The starting design is a 69-residue minibinder that meets its target, choline binding protein A from Leuconostoc, with three strands, a helix and a loop.

Target sequence: MTIGFQNLGNKTVYYNSQGQMIYGEQKIDNNWYYFDKVTGAISDDSTIVPKNAKEAGINGYNNGGWGYYSHNCTAFVAGVLSAQGVPDSVIRGLGNGSEWASCARNKGLRVDLIPEPGTAISFKGGTSLYPYAEGHVAYVTSINNDGTFNIIEGNYSGLAYHERIIRVDSTVAGIIHF

Starting binder sequence: MKYKAKVLQEEKDPNDPYGKKHVQVAKVEKEFNSKEEAKKWSNKKYSEFLKNPPGEEPEATHEIIEKIE

The binder's third strand runs along a target strand, pairing the backbone of binder Ile65 with that of target Ile165. The helix lies over the target's Ile165 and Arg167, while binder Glu10 and His22 reach the target loop spanning Gly126 to Ser128. All structures and binding outcomes here are a model's in silico predictions, not measurements. Each candidate is built on the best design so far, the current lead, and compared with it.

## Candidate 1: Y46D

Y46D, in the binder's helix, is expected to reduce affinity sharply. Tyr46 rests against target Arg167, and with aspartate in its place the model finds no reliable way to dock the binder. An acid near an arginine can look attractive, but aspartate is short and probably cannot replace the broad surface of an aromatic ring.

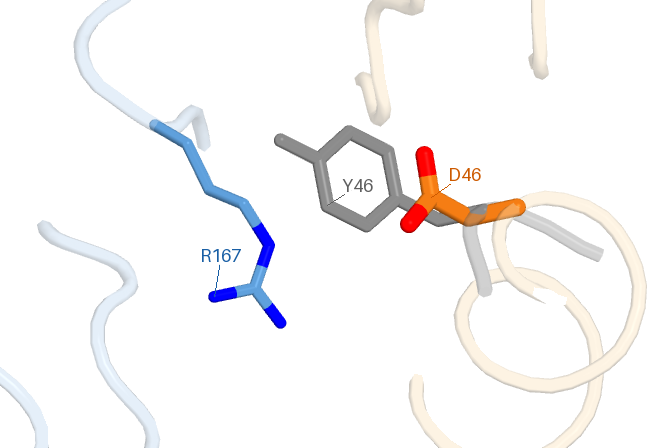
Y46D beside target Arg167, with the old side chain in gray, the new one in orange and the target in blue. In every panel, a dashed line is a polar contact in that particular model; the text follows the consensus of the predictions, so the two can differ.

## Candidate 2: H22P

With H22P in the second strand, the design ranks lower. Binder His22 makes a main-chain hydrogen bond with target Gly126 and leans on target Thr127, whereas the proline version has no convincing bound arrangement. Proline lacks a backbone NH and restricts the chain's shape, either of which could upset this pairing.

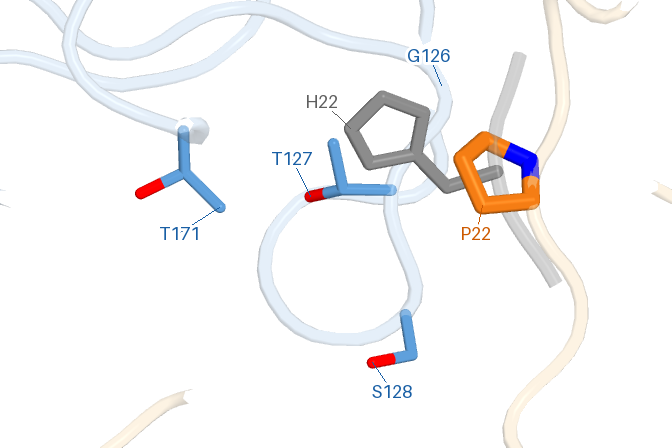
H22P near target Gly126, Thr127, Ser128 and Thr171.

## Candidate 3: H22Y, K35I and E63Q

Together, H22Y, K35I and E63Q greatly improve predicted binding, and all three enter the current lead. Tyr22 keeps the histidine's contacts and also reaches target Thr171. In the helix, Ile35 sits against target Ile165 as the lysine did, giving that hydrophobic residue an uncharged partner.

On the third strand, Gln63 trades a salt bridge to target Arg167 for a hydrogen bond, and nearby binder Glu66 gains a hydrogen bond to target His162. Because the substitutions arrive together, none can take the credit alone.

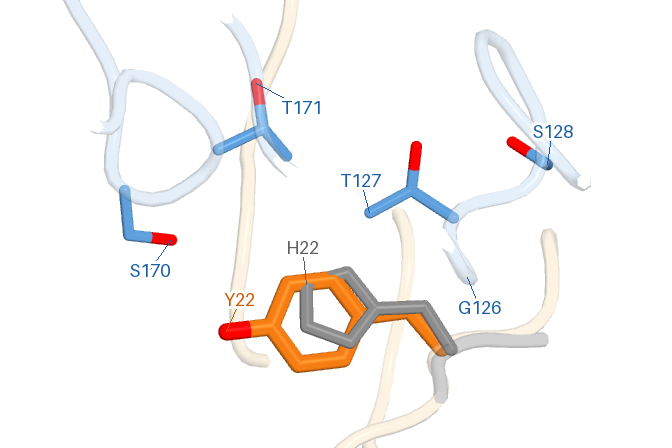
H22Y among target Gly126, Thr127, Ser128, Ser170 and Thr171.

## Candidate 4: E59Q and H62Y

The pair E59Q and H62Y ranks far lower. Binder loop residue 59 bonds to target Ser170 through its backbone, and glutamine preserves that. On the third strand, Tyr62 still touches the target's Leu129 and Thr171 but loses the histidine's hydrogen bond and packing with target Asp169. Binder Tyr22 also slips off target Thr171. The contacts point toward position 62, where histidine's compact polar ring may fit better, though neither substitution is tested alone.

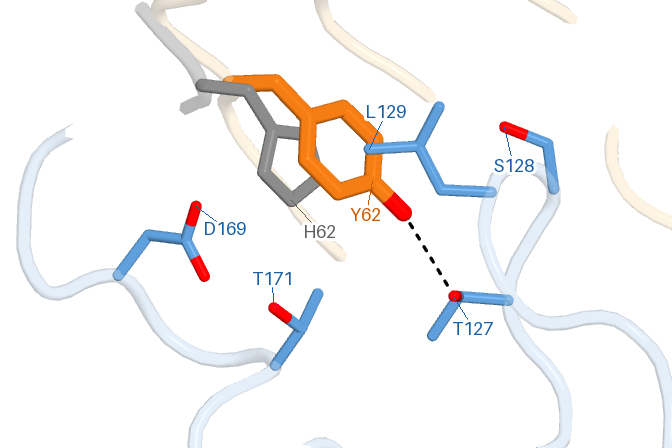
H62Y with target Leu129, Asp169 and Thr171.

## Candidate 5: E10L

E10L, on the first strand, is expected to hurt badly. Glu10 hydrogen-bonds to both the backbone and the side chain of target Ser128. Leucine's side chain can do neither, and it only grazes the target's Thr127 and Thr171. A new contact between binder Leu8 and target Leu129 apparently cannot make up for the lost polar anchor.

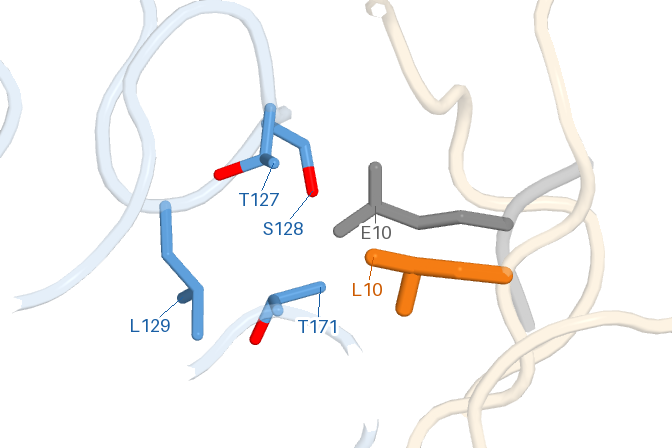
E10L next to target Thr127, Ser128, Leu129 and Thr171.

## Candidate 6: H62W, I64V and I65W

Changing the third strand with H62W, I64V and I65W strongly reduces predicted binding. Trp62 lacks the hydrogen bond to target Asp169, and Val64 exchanges target Leu129 for target Ile166. Trp65 keeps the backbone pairing while spreading onto the target's Thr148, Ile166 and Arg167.

The whole binder shifts. Its Tyr3 and Lys39 find new contacts, but its Asn43 loses hydrogen bonds to the target's Asp146 and Arg167. Two bulky rings may be pushing the binder out of a better fit.

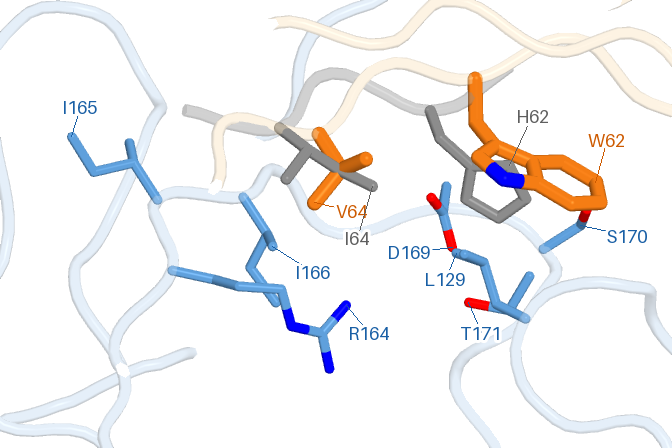
H62W and I64V facing target Leu129, Arg164, Ile166, Asp169 and Thr171.

## Candidate 7: K21H, Q24Y and Y46F

The combination of K21H, Q24Y and Y46F is expected to reduce affinity. Binder loop residue 21 stays at the fringe of target Gly126, and Phe46 still lies against target Arg167. On the second strand, Tyr24 does more than the glutamine did, settling on target Ser128 and bonding to the backbone of target Leu129. However, binder Tyr22 loses its main-chain bond to target Gly126 and its contact with target Thr171. One grip on this loop may come at the expense of another.

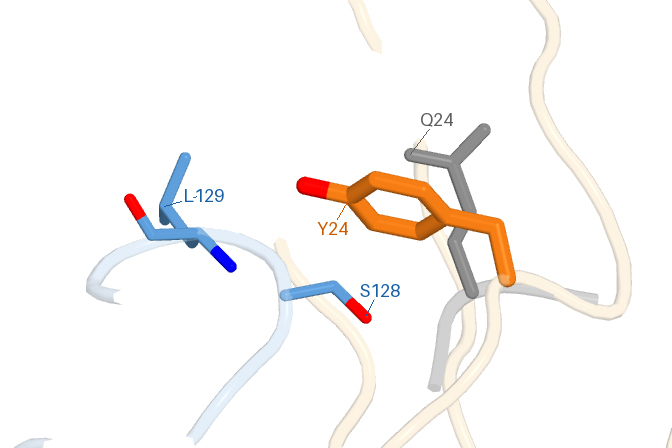
Q24Y beside target Ser128 and Leu129.

## Candidate 8: A60R and Q63S

A60R with Q63S ranks far below the current lead. Binder Ala60 sits in a loop skimming the target's Ser170 and Thr171, while binder Gln63 bonds to and lies along target Arg167. The altered binder cannot be placed with confidence, so there are no new contacts to read. Serine may be too short to reach its partner, or arginine too large for the alanine's spot.

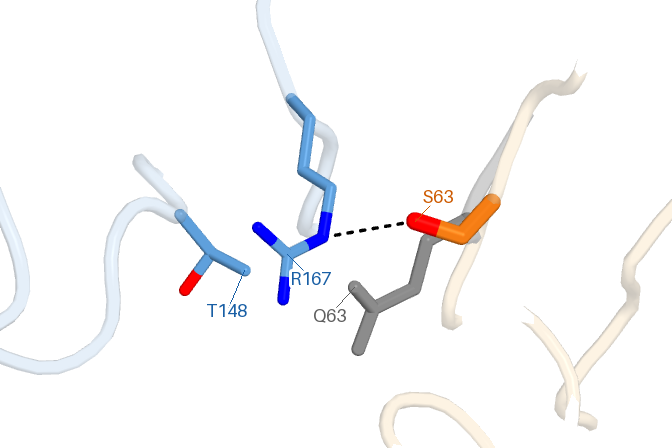
Q63S near target Thr148 and Arg167.

## Candidate 9: T61Y

Predicted binding falls steeply with T61Y. At this third-strand position, threonine and tyrosine alike only brush target Asp169, and the one contact lost is between binder Tyr22 and target Thr171. The contacts do not explain so large a drop.

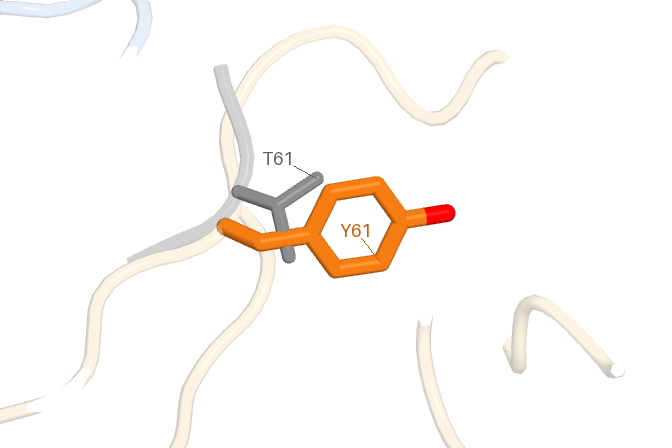
T61Y, with no target residue close enough to be drawn.

## Candidate 10: Q24Y and I64W

Q24Y and I64W together are expected to hurt severely. In the current lead, Gln24 hardly meets target Ser128, while Ile64 nestles against the target's Leu129 and Arg164. After the substitutions, no dependable complex emerges. Tryptophan may overfill the isoleucine's space, although Tyr24 could share the blame.

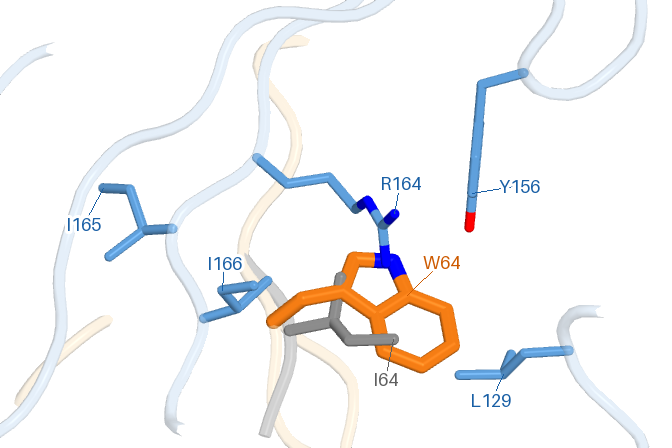
I64W with target Leu129, Tyr156, Arg164, Ile165 and Ile166.

## Candidate 11: L8S

L8S is expected to enhance affinity, and it joins the current lead. Neither leucine nor serine at this first-strand position holds a lasting contact with the target, so the interface offers no direct explanation. Any benefit may come indirectly, through the binder's own structure.

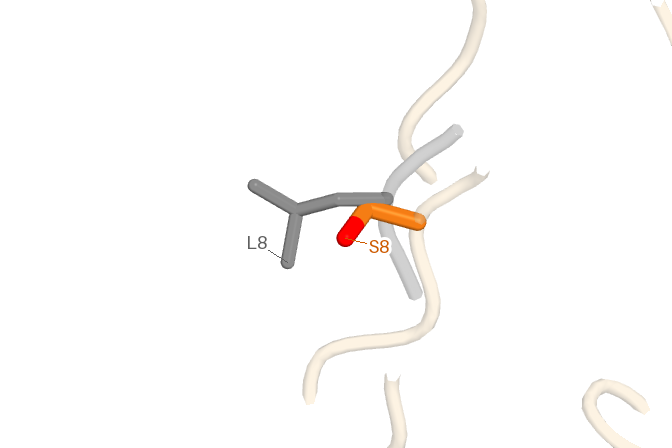
L8S, with no target residue near enough to appear.

## Candidate 12: E10K

The charge reversal E10K ranks much lower. Lys10 still touches target Ser128 and bonds to its backbone, but the glutamate's bond to the serine side chain is gone. Binder Tyr22 loses its pairing with target Gly126, and both it and binder His62 leave target Thr171.

New hydrogen bonds, from binder Lys39 to target Asn144 and binder His62 to target Ser128, do not rescue the ranking. Taken with E10L, this suggests that the loop favors glutamate's particular hold on the serine.

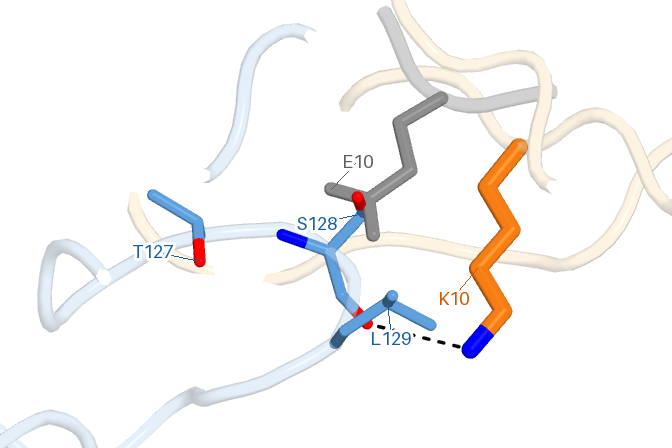
E10K beside target Thr127, Ser128 and Leu129.

## Candidate 13: Y46A and E66D

Shortening two side chains with Y46A and E66D greatly reduces predicted binding. Ala46 no longer reaches target Arg167, and Asp66 touches target His162 without the glutamate's hydrogen bond. Packing also fades between binder Glu10 and target Ser128, and between binder Ile65 and target Ile165, despite gains at binder positions 62 and 64. Reach plausibly matters at both substituted sites, but their effects cannot be separated.

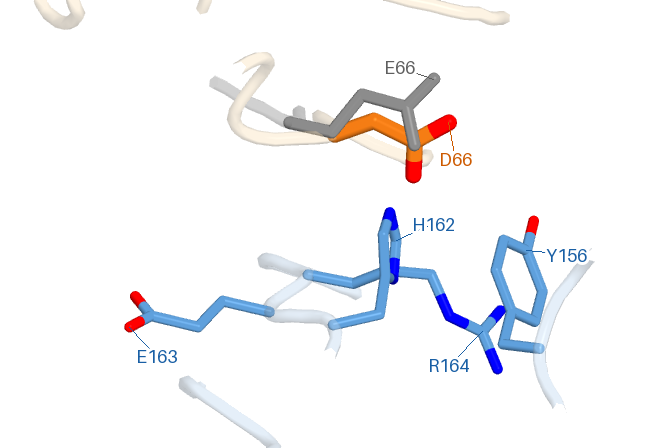
E66D near target Tyr156, His162, Glu163 and Arg164.

## Candidate 14: Y22N

Y22N leaves predicted binding essentially unchanged, so the current lead keeps its tyrosine. Asn22 gives up the ring's contacts with the target's Thr127 and Thr171 but retains the main-chain bond to target Gly126. Alongside the proline result, this suggests that the backbone at position 22 matters more than side-chain packing.

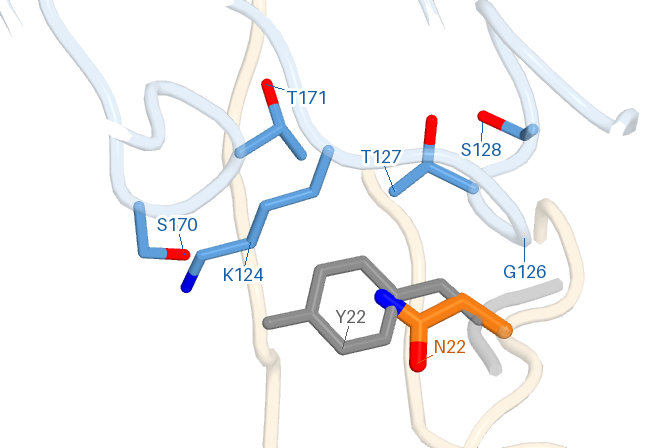
Y22N among target Lys124, Gly126, Thr127 and Thr171.

## Candidate 15: K6T and I65V

K6T and I65V are expected to help, and both are carried forward. Binder position 6, on the first strand, has no persistent target contact before or after. Val65 preserves the isoleucine's backbone pairing and packing with target Ile165. Elsewhere, binder Lys39 now leans on that same residue, and binder Glu59 gains a main-chain bond with target Ser170.

Threonine and valine are both beta-branched and well suited to strands, so they may help the binder seat itself. Which one contributes more remains open.

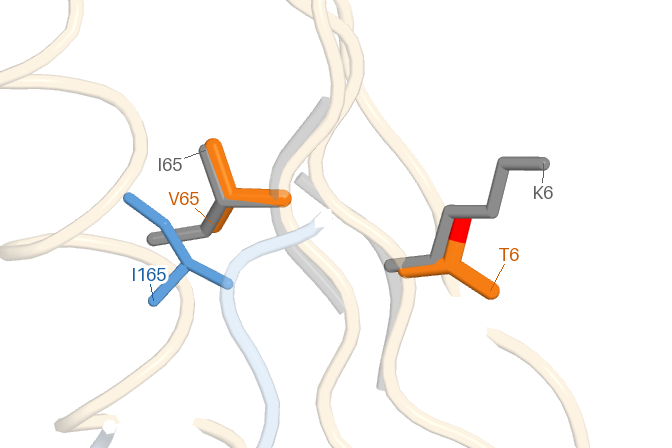
I65V and K6T, shown with target Ile165.

## Candidate 16: Y22F and E59D

With Y22F and E59D, the design ranks lower. Phe22 holds on to the target's Gly126 and Thr127 but loses target Thr171, and binder Glu10 stops touching target Thr127. Asp59 bonds to target Ser170 through its side chain, replacing the backbone bonds that Glu59 made. Since position 22 tolerates asparagine, the change at 59 is the likelier cause, though it is not isolated here.

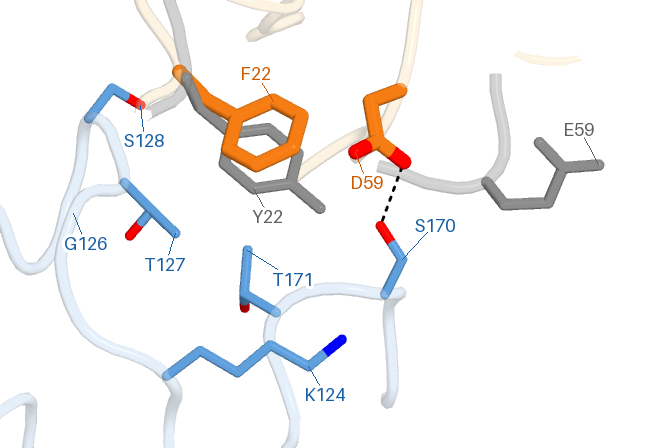
Y22F and E59D with target Gly126, Thr127, Ser170 and Thr171.

## Candidate 17: I35K and Q63E

Restoring two starting residues through I35K and Q63E is expected to reduce affinity substantially. Lys35 still meets target Ile165, and Glu63 regains its salt bridge with target Arg167. Yet binder Asn43 loses its bond to target Asp146, binder Glu59 its main-chain pairing with target Ser170, and binder Glu10 its contact with target Thr127.

This supports a role for Ile35, Gln63 or both in the gain seen with candidate 3. It also shows that adding a salt bridge does not guarantee a higher rank.

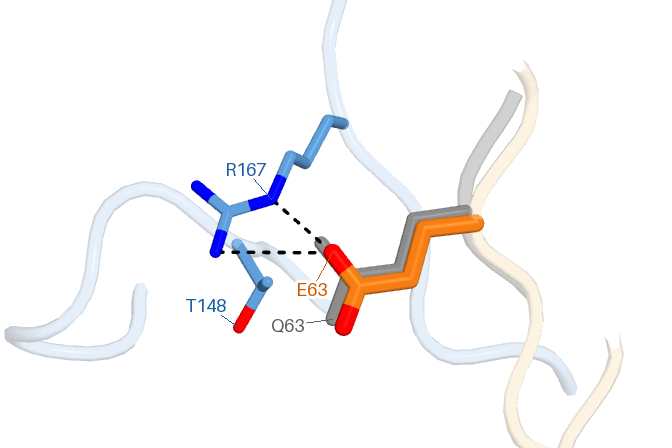
Q63E beside target Thr148 and Arg167.

## The final design and what the target favors

The best design overall is candidate 15: MKYKATVSQEEKDPNDPYGKKYVQVAKVEKEFNSIEEAKKWSNKKYSEFLKNPPGEEPEATHQIVEKIE

It carries K6T, L8S, H22Y, K35I, E63Q and I65V, ranks far above the starting design and has a confidently predicted interface.

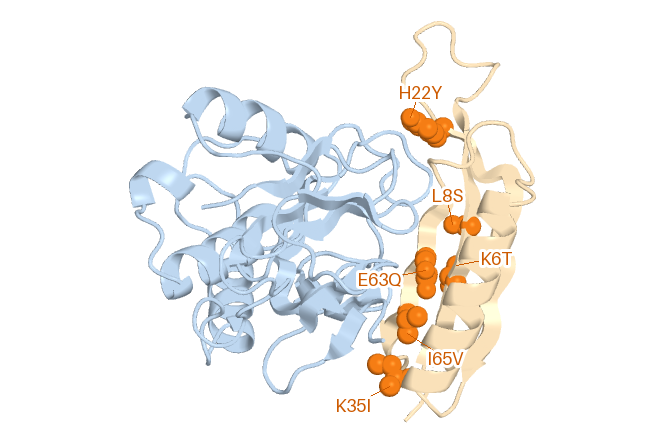
The final complex, with the target in pale blue, the binder in pale orange and side chains that differ from the start as orange spheres.

The predictions favor a binder strand that pairs with target Ile165 and carries modest, branched hydrophobic side chains, such as Ile64 and Val65. Around them, the binder does best with well-matched polar residues: His62 for target Asp169, Gln63 for target Arg167 and Glu66 for target His162. On the helix, the favored arrangement has hydrophobic Ile35 over target Ile165, aromatic Tyr46 against target Arg167, and Lys39 and Asn43 as polar partners for target Asp146. Several of these preferences rest on grouped substitutions or on contacts alone.

At the target's loops, the predictions favor binder Glu10 holding target Ser128, with backbone bonds from binder positions 22 and 59 to the target's Gly126 and Ser170. Tyrosine and asparagine serve about equally at 22. Away from direct contact, binder Ser8 is preferred to leucine, for reasons that remain unclear.

They disfavor proline at binder position 22, leucine or lysine at 10, short side chains at 46, and bulky aromatic additions along the third strand. Throughout, candidates that gain new contacts while giving up established hydrogen bonds tend to rank lower.